# A Helical Minibinder for Xanthine Phosphoribosyltransferase

The starting design was a 63-residue minibinder whose two helices lay against xanthine phosphoribosyltransferase from Bifidobacterium longum subsp. infantis.

Target sequence: MQELEERIQSEGTVKEGDVLKVDAFLNHQCDVRLFDRMGSAWAAHFAGKHITKILTIEASGIGIACVAAQHFGNVPVVFAKKAQSINLDGDQYTTTVYSFTKQKEFPVIVAKKYLNAGDHVLLIDDFLANGKALRGLINLCEAAGATVEGIGIAVEKGFQGGGDTLRAEGYDVDSLAIVESMNPETGEITFRH

Starting binder sequence: GMTREEIQKKLAEAFQAYDELDDTGDYSEEGLAKMDKIFQEMLFLVFLLIRVYYEEEEEEENN

The predicted pose of the binder on its target:
Amino acid sequence: MQELEERIQSEGTVKEGDVLKVDAFLNHQCDVRLFDRMGSAWAAHFAGKHITKILTIEASGIGIACVAAQHFGNVPVVFAKKAQSINLDGDQYTTTVYSFTKQKEFPVIVAKKYLNAGDHVLLIDDFLANGKALRGLINLCEAAGATVEGIGIAVEKGFQGGGDTLRAEGYDVDSLAIVESMNPETGEITFRH
Amino acid sequence: GMTREEIQKKLAEAFQAYDELDDTGDYSEEGLAKMDKIFQEMLFLVFLLIRVYYEEEEEEENN
């Protein structure tokens, strides 16, 4: 998606340690008009898929996912939450997600009433790096017996391999911008096409 | 009501507050409750912002 690549070039900031800052338009200051165009792009790619639900993880992707749902017939958006299971009656699906940045695992849950075997799920997230968060969401779908129809990503760090791994496993990953390289000294960013 | 700019500012502040709590790694009952409170505010502000966006789009199309 050329508009998104141009915004990353003009408003993104490259930092040391493979960090790309997009807070000006994507995940602190939300540009809803851009999100609407992103949703339209995903809808065009996934047009042949039967999608009944969007699943994302709190917190940074919630605006993107909610706007995207309008392009998929206003399907429900379910948020996997960072929460410890305190539920003694087993009404939650649970997984753990590893954060390389924090070097720590955190629990992620979805209430069973919002994710079930009849669901045809589109996964949406703002970033795809090593794919650990998406693996968590896939684990929740598998536990529910739901079908993962596709994965919609705003920005993929192609050099970190998470997207390539998921595609090799047979997942339909549509990333609207795939970063091939970043230079923190010059600020240069190259995209995969 | 709140302007688009006021909503965007509050939402950016809520994102920052959420990230700061998440960076502490305090996933205790108390820590998660604080994060959830901010998350609910973020969700409310996101819906307000989406509403304002569509109101602006209708005005542009009618001009």

All structures and effects on binding were computed by a prediction model, not measured.

The binder's first helix ran along target loops containing H28, C30, E58 and A59, and its D22 paired with target K82 and K102. Y27, in the connecting loop, rested on target K104 and F106. The second helix set hydrophobic side chains against target I62, C66, V67 and F79, and ended with glutamates beside target R33. Each mutant was built from the best design so far, the incumbent, and changed positions always refer to the binder.

## 1. Positions 19, 27 and 47

With D to F at position 19, Y to I at 27 and F to K at 47, the mutant was predicted to fall far behind the incumbent. It had no reliable pose. D19 had hydrogen-bonded to target H28, Y27 had covered target K104 and F106, and F47 had rested on target C66. Losing a polar partner, shrinking an aromatic surface or introducing a charge could each have contributed.

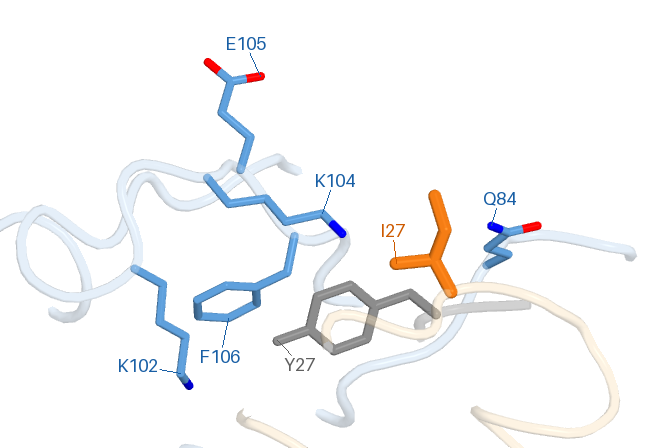
Y to I at position 27, overlaid on the earlier pose near target Q84, K104 and F106, with the old side chain gray, the new one orange and target residues blue. Dashes in these pictures mark polar contacts in a single prediction; the text counts only contacts that most of the models share.

## 2. Positions 8, 18 and 43

Next to the incumbent, the mutant with Q to E at position 8, Y to W at 18 and L to A at 43 had far weaker predicted binding. Its placement was uncertain. Q8 had hydrogen-bonded to the backbone of target C30, and Y18 to target E58. L43 had lain against target I62 and F79, which alanine would struggle to reach. The responsible change could not be singled out.

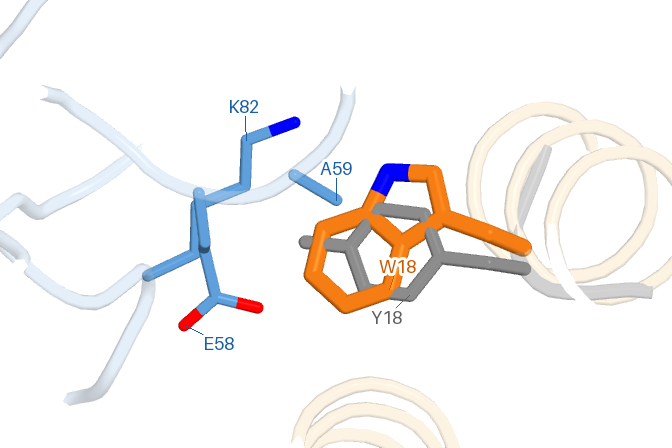
Y to W at position 18, overlaid on the earlier pose beside target E58, A59 and K82.

## 3. Positions 32 and 53

For the binder carrying L to W at position 32 and Y to Q at 53, predicted association was strongly disfavored. No dependable arrangement emerged. L32 had fitted against target K82, A83 and Q84, where tryptophan may have been too bulky. Y53 had covered target V32 and R33 while hydrogen-bonding to target D36, a double role that glutamine would probably fill poorly.

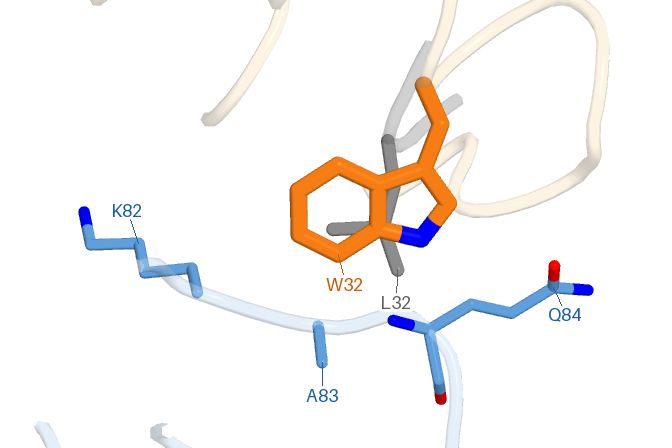
L to W at position 32, with target K82, A83 and Q84.

## 4. Positions 39, 42 and 49

Changing F to A at position 39, M to I at 42 and L to H at 49 put the mutant far behind in the predictions. F39 had spanned target E58, A59, I62 and F79, whereas alanine only grazed E58 and I62. Position 42 shifted from target A59 to I62, and H49 stayed on target V32. The vacated space at position 39 was a plausible cause.

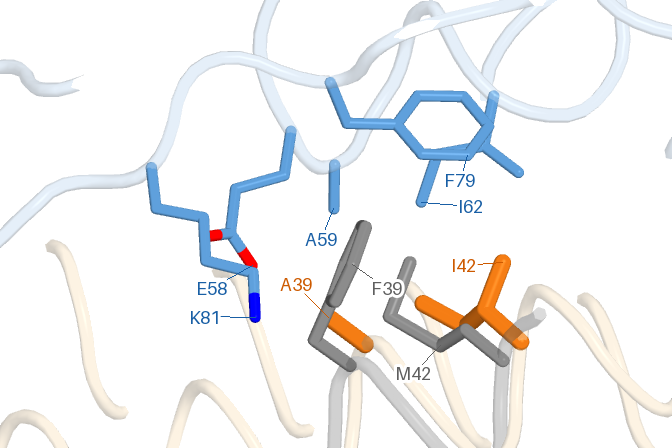
F to A at position 39 and M to I at 42, with target E58, A59, I62 and F79.

## 5. Positions 18 and 42

The mutant with Y to W at position 18 and M to I at 42 was predicted to bind better, and became the incumbent. The larger ring kept contact with target E58 and A59 and extended to K82, while I42 met target I62 instead of A59. Binder Y27 also reached target K82, although the binder's loop lost backbone hydrogen bonds to target Q84 and K104.

Broader packing may have outweighed those losses. Both changes had appeared in unsuccessful mutants, which suggested that their companions there had done the damage.

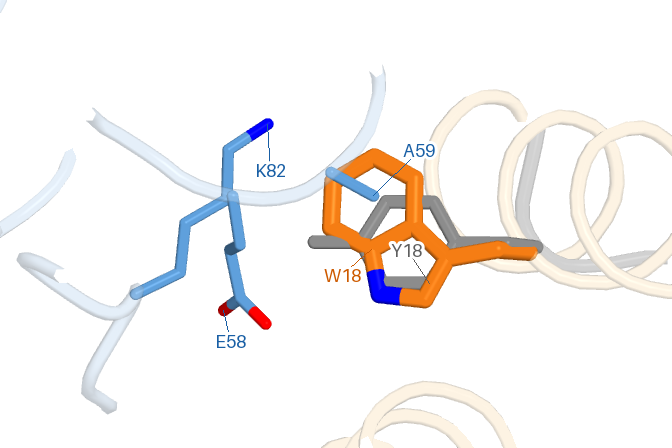
Y to W at position 18, with target E58, A59 and K82.

## 6. Positions 8 and 15

With Q to S at position 8 and F to H at 15, computed association was far less favorable, and the pose was unresolved. Serine may have been too short to replace the glutamine's bond to the backbone of target C30. Histidine brought polarity where F15 had packed against target H28, C30, A59 and S60.

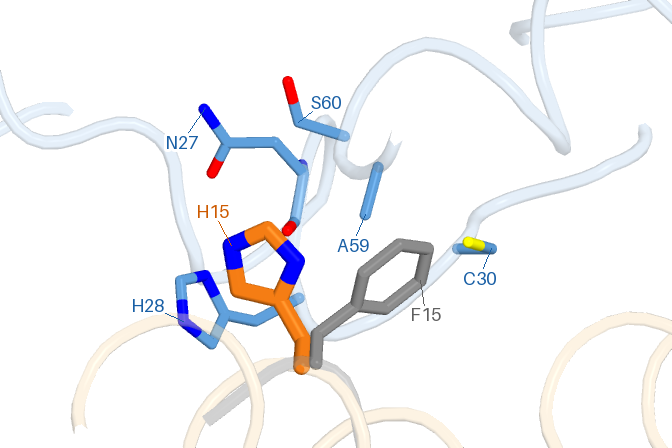
F to H at position 15, overlaid on the earlier pose near target H28, C30, A59 and S60.

## 7. Positions 11, 15 and 50

Together, L to F at position 11, F to M at 15 and I to M at 50 came out ahead in the predictions, giving a new incumbent. L11 had touched only target C30, but F11 also covered H28 and Q29. M15 retained target H28, A59 and S60 while giving up C30, which binder V46 and L49 now contacted. M50 added target V32 and Q70 to the isoleucine's C66 and V67.

Flexible, nonpolar methionines may have followed the surface more closely, although no change was tried alone.

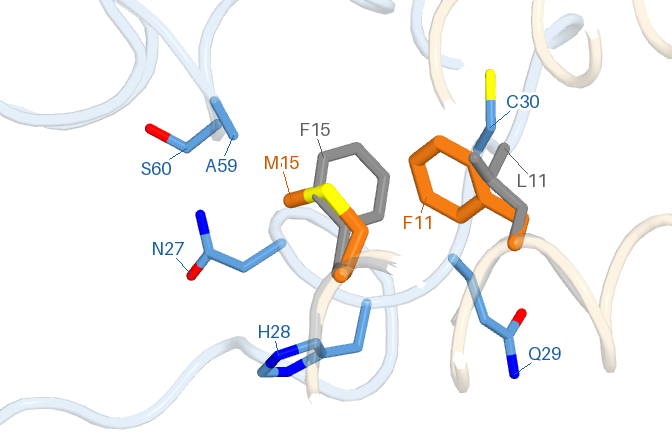
F to M at position 15 and L to F at 11, with target H28, Q29, C30, A59 and S60.

## 8. Positions 11 and 39

The mutant with F to W at both positions 11 and 39 had far poorer predicted binding. W11 added target N27, and W39 kept the phenylalanine's partners. However, binder W18 lost the hydrogen bond it had formed with target E58, binder M15 left target H28, and binder D36 approached the like charge of target E58. The extra bulk appeared to disturb neighboring contacts.

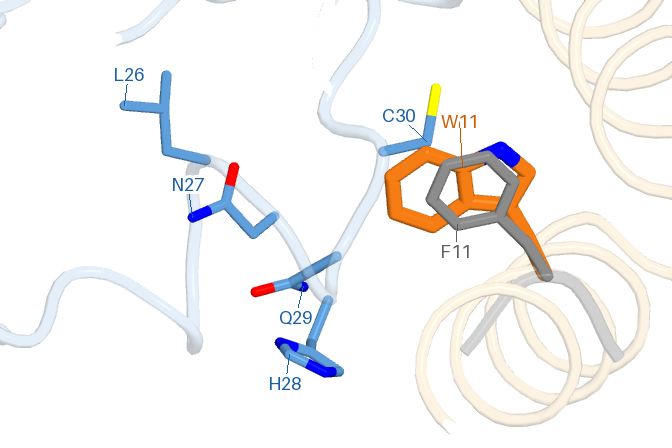
F to W at position 11, with target N27, H28, Q29 and C30.

## 9. Positions 8, 25 and 39

For Q to I at position 8, G to V at 25 and F to H at 39, modelled association was heavily disfavored. The binder could not be placed reliably. Isoleucine could not supply the side-chain hydrogen bond to target C30, and histidine was more polar than the ring that had covered target I62 and F79. G25 had scarcely met target K104, but valine could have strained the loop.

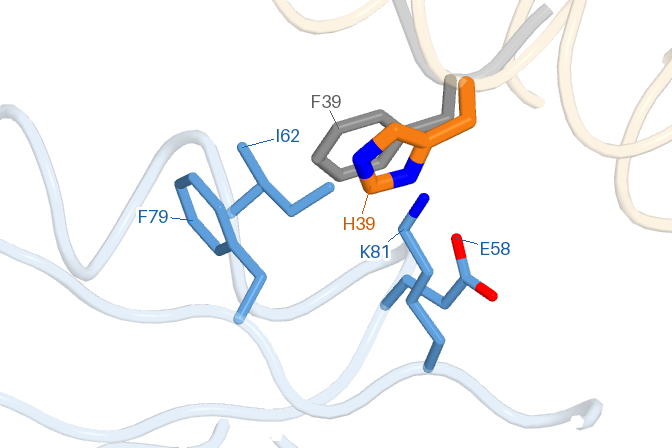
F to H at position 39, with target E58, I62 and F79.

## 10. Positions 43 and 50

L to F at position 43 with M to L at 50 was expected to finish far behind the incumbent. F43 added target I62 and C66 to the leucine's F79. L50, however, retained only target V67, abandoning V32, C66 and Q70, and binder W18 lost its bond to target E58. Like the earlier isoleucine, branched leucine seemed to lack methionine's reach.

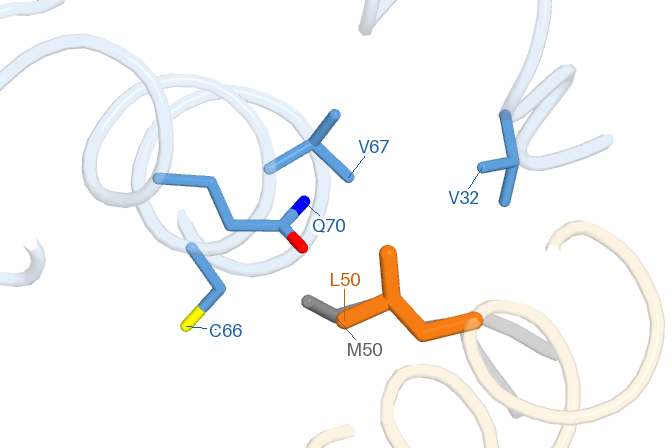
M to L at position 50, with target V32, C66, V67 and Q70.

## 11. Positions 22 and 29

With D to P at position 22 and E to S at 29, predicted binding was far worse, and no trustworthy pose was found. D22 had formed salt bridges with target K82 and K102, whereas E29 had only brushed target Q84. Proline removed that anchoring charge and could also have distorted the helix.

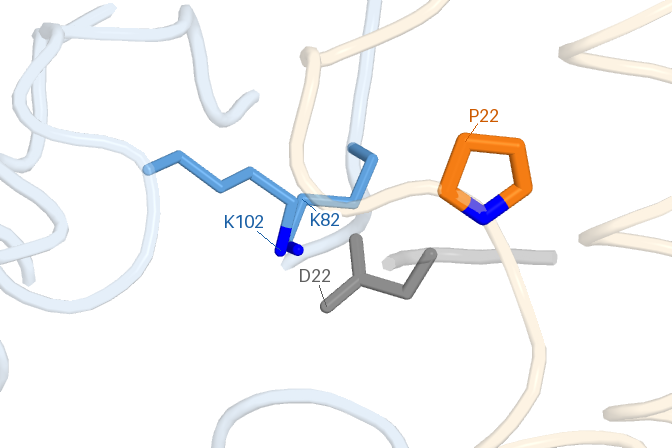
D to P at position 22, overlaid on the earlier pose beside target K82 and K102.

## 12. Positions 22 and 29

Pairing D to P at position 22 with E to D at 29 strongly disfavored predicted association. The pose was again uncertain. Keeping an acid at position 29 offered no rescue, which pointed toward the shared proline and its inability to pair with the target lysines.

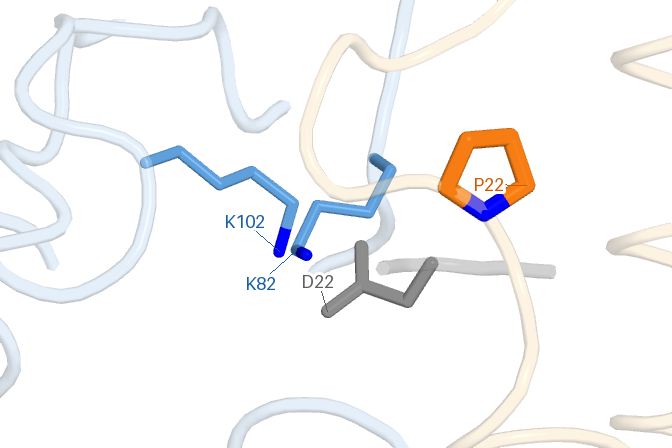
D to P at position 22, superimposed on the earlier pose with target K82 and K102.

## 13. Positions 12 and 59

A to S at position 12 with E to D at 59 came out about level in the predictions, so the incumbent stayed. Serine replaced packing on target H28 with a hydrogen bond to its backbone, while binder D22 lost its backbone bond to target K102. These effects may have offset each other. Neither acid at position 59 engaged the target consistently.

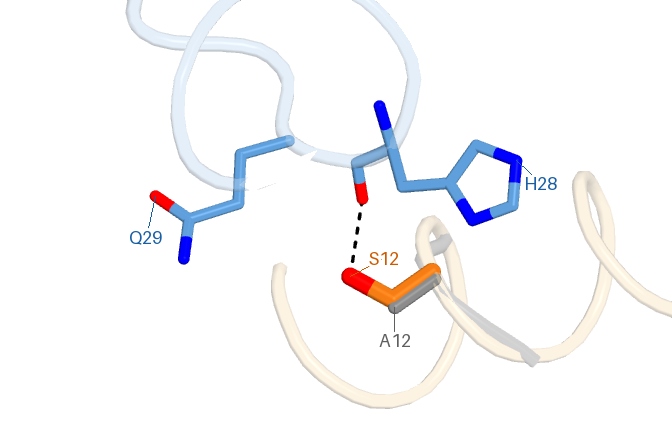
A to S at position 12, with target H28 and Q29.

## 14. Positions 12, 23 and 46

The mutant with A to D at position 12, D to E at 23 and V to L at 46 was predicted to bind far less well. D12 contacted target H28 and Q29, but binder F11 lost both, and binder Q8 lost its bond to target C30. E23 gave up the aspartate's salt bridge to target K102. L46 kept target G63 but exchanged C30 for I62 and C66. The larger side chains may have unseated the first helix.

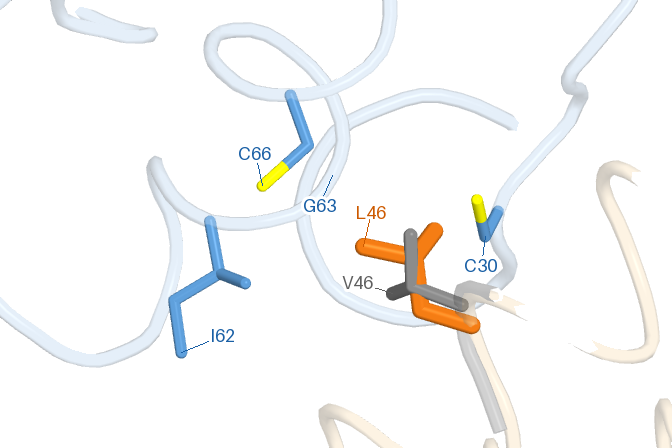
V to L at position 46, with target C30, I62, G63 and C66.

## 15. Positions 22 and 39

For D to T at position 22 and F to M at 39, computed association was far less favorable than the incumbent's. No well-defined pose resulted. Threonine lacked the charge to pair with target K82 and K102, and methionine lacked the flat ring that had covered target I62 and F79. Either loss could have mattered.

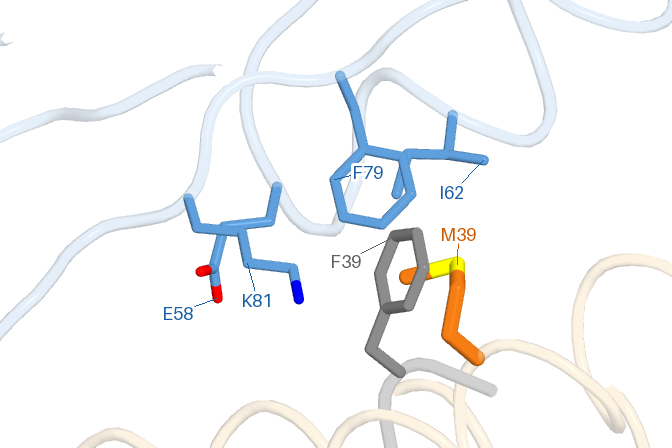
F to M at position 39, with target E58, I62 and F79.

## The resulting design

The best design was mutant 7, which carried F11, M15, W18, I42 and M50. It was predicted to bind far better than the starting design, with a confidently modelled interface.

Final binder sequence: GMTREEIQKKFAEAMQAWDELDDTGDYSEEGLAKMDKIFQEILFLVFLLMRVYYEEEEEEENN

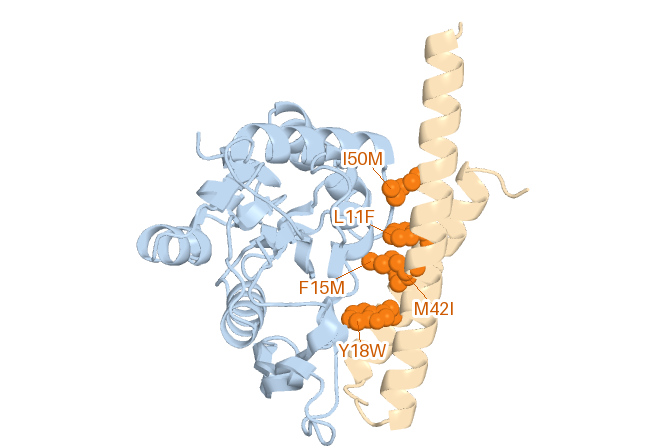
The final complex, with the target pale blue, the binder pale orange and side chains differing from the start as orange spheres.

## What the target favored

The predictions favored broad, well-fitted packing: binder F11 and M15 along the target loops around H28 and A59, W18 between target E58 and K82, I42 on target I62, and a long, flexible M50 across target V32, C66, V67 and Q70. They also favored keeping F39 over target I62 and F79, since every mutant with a smaller, larger or more polar residue there fared far worse.

Around this core, the favored design kept polar anchors: Q8 at the backbone of target C30, acidic D22 between target K82 and K102, and Y53 beside target D36. Positions 12 and 59 tolerated small, conservative changes.

The predictions argued against removing those anchors, placing proline at 22, putting histidine at 15 or 39, or enlarging both 11 and 39 to tryptophan. Because changes always came in groups, these preferences remained inferences about individual positions.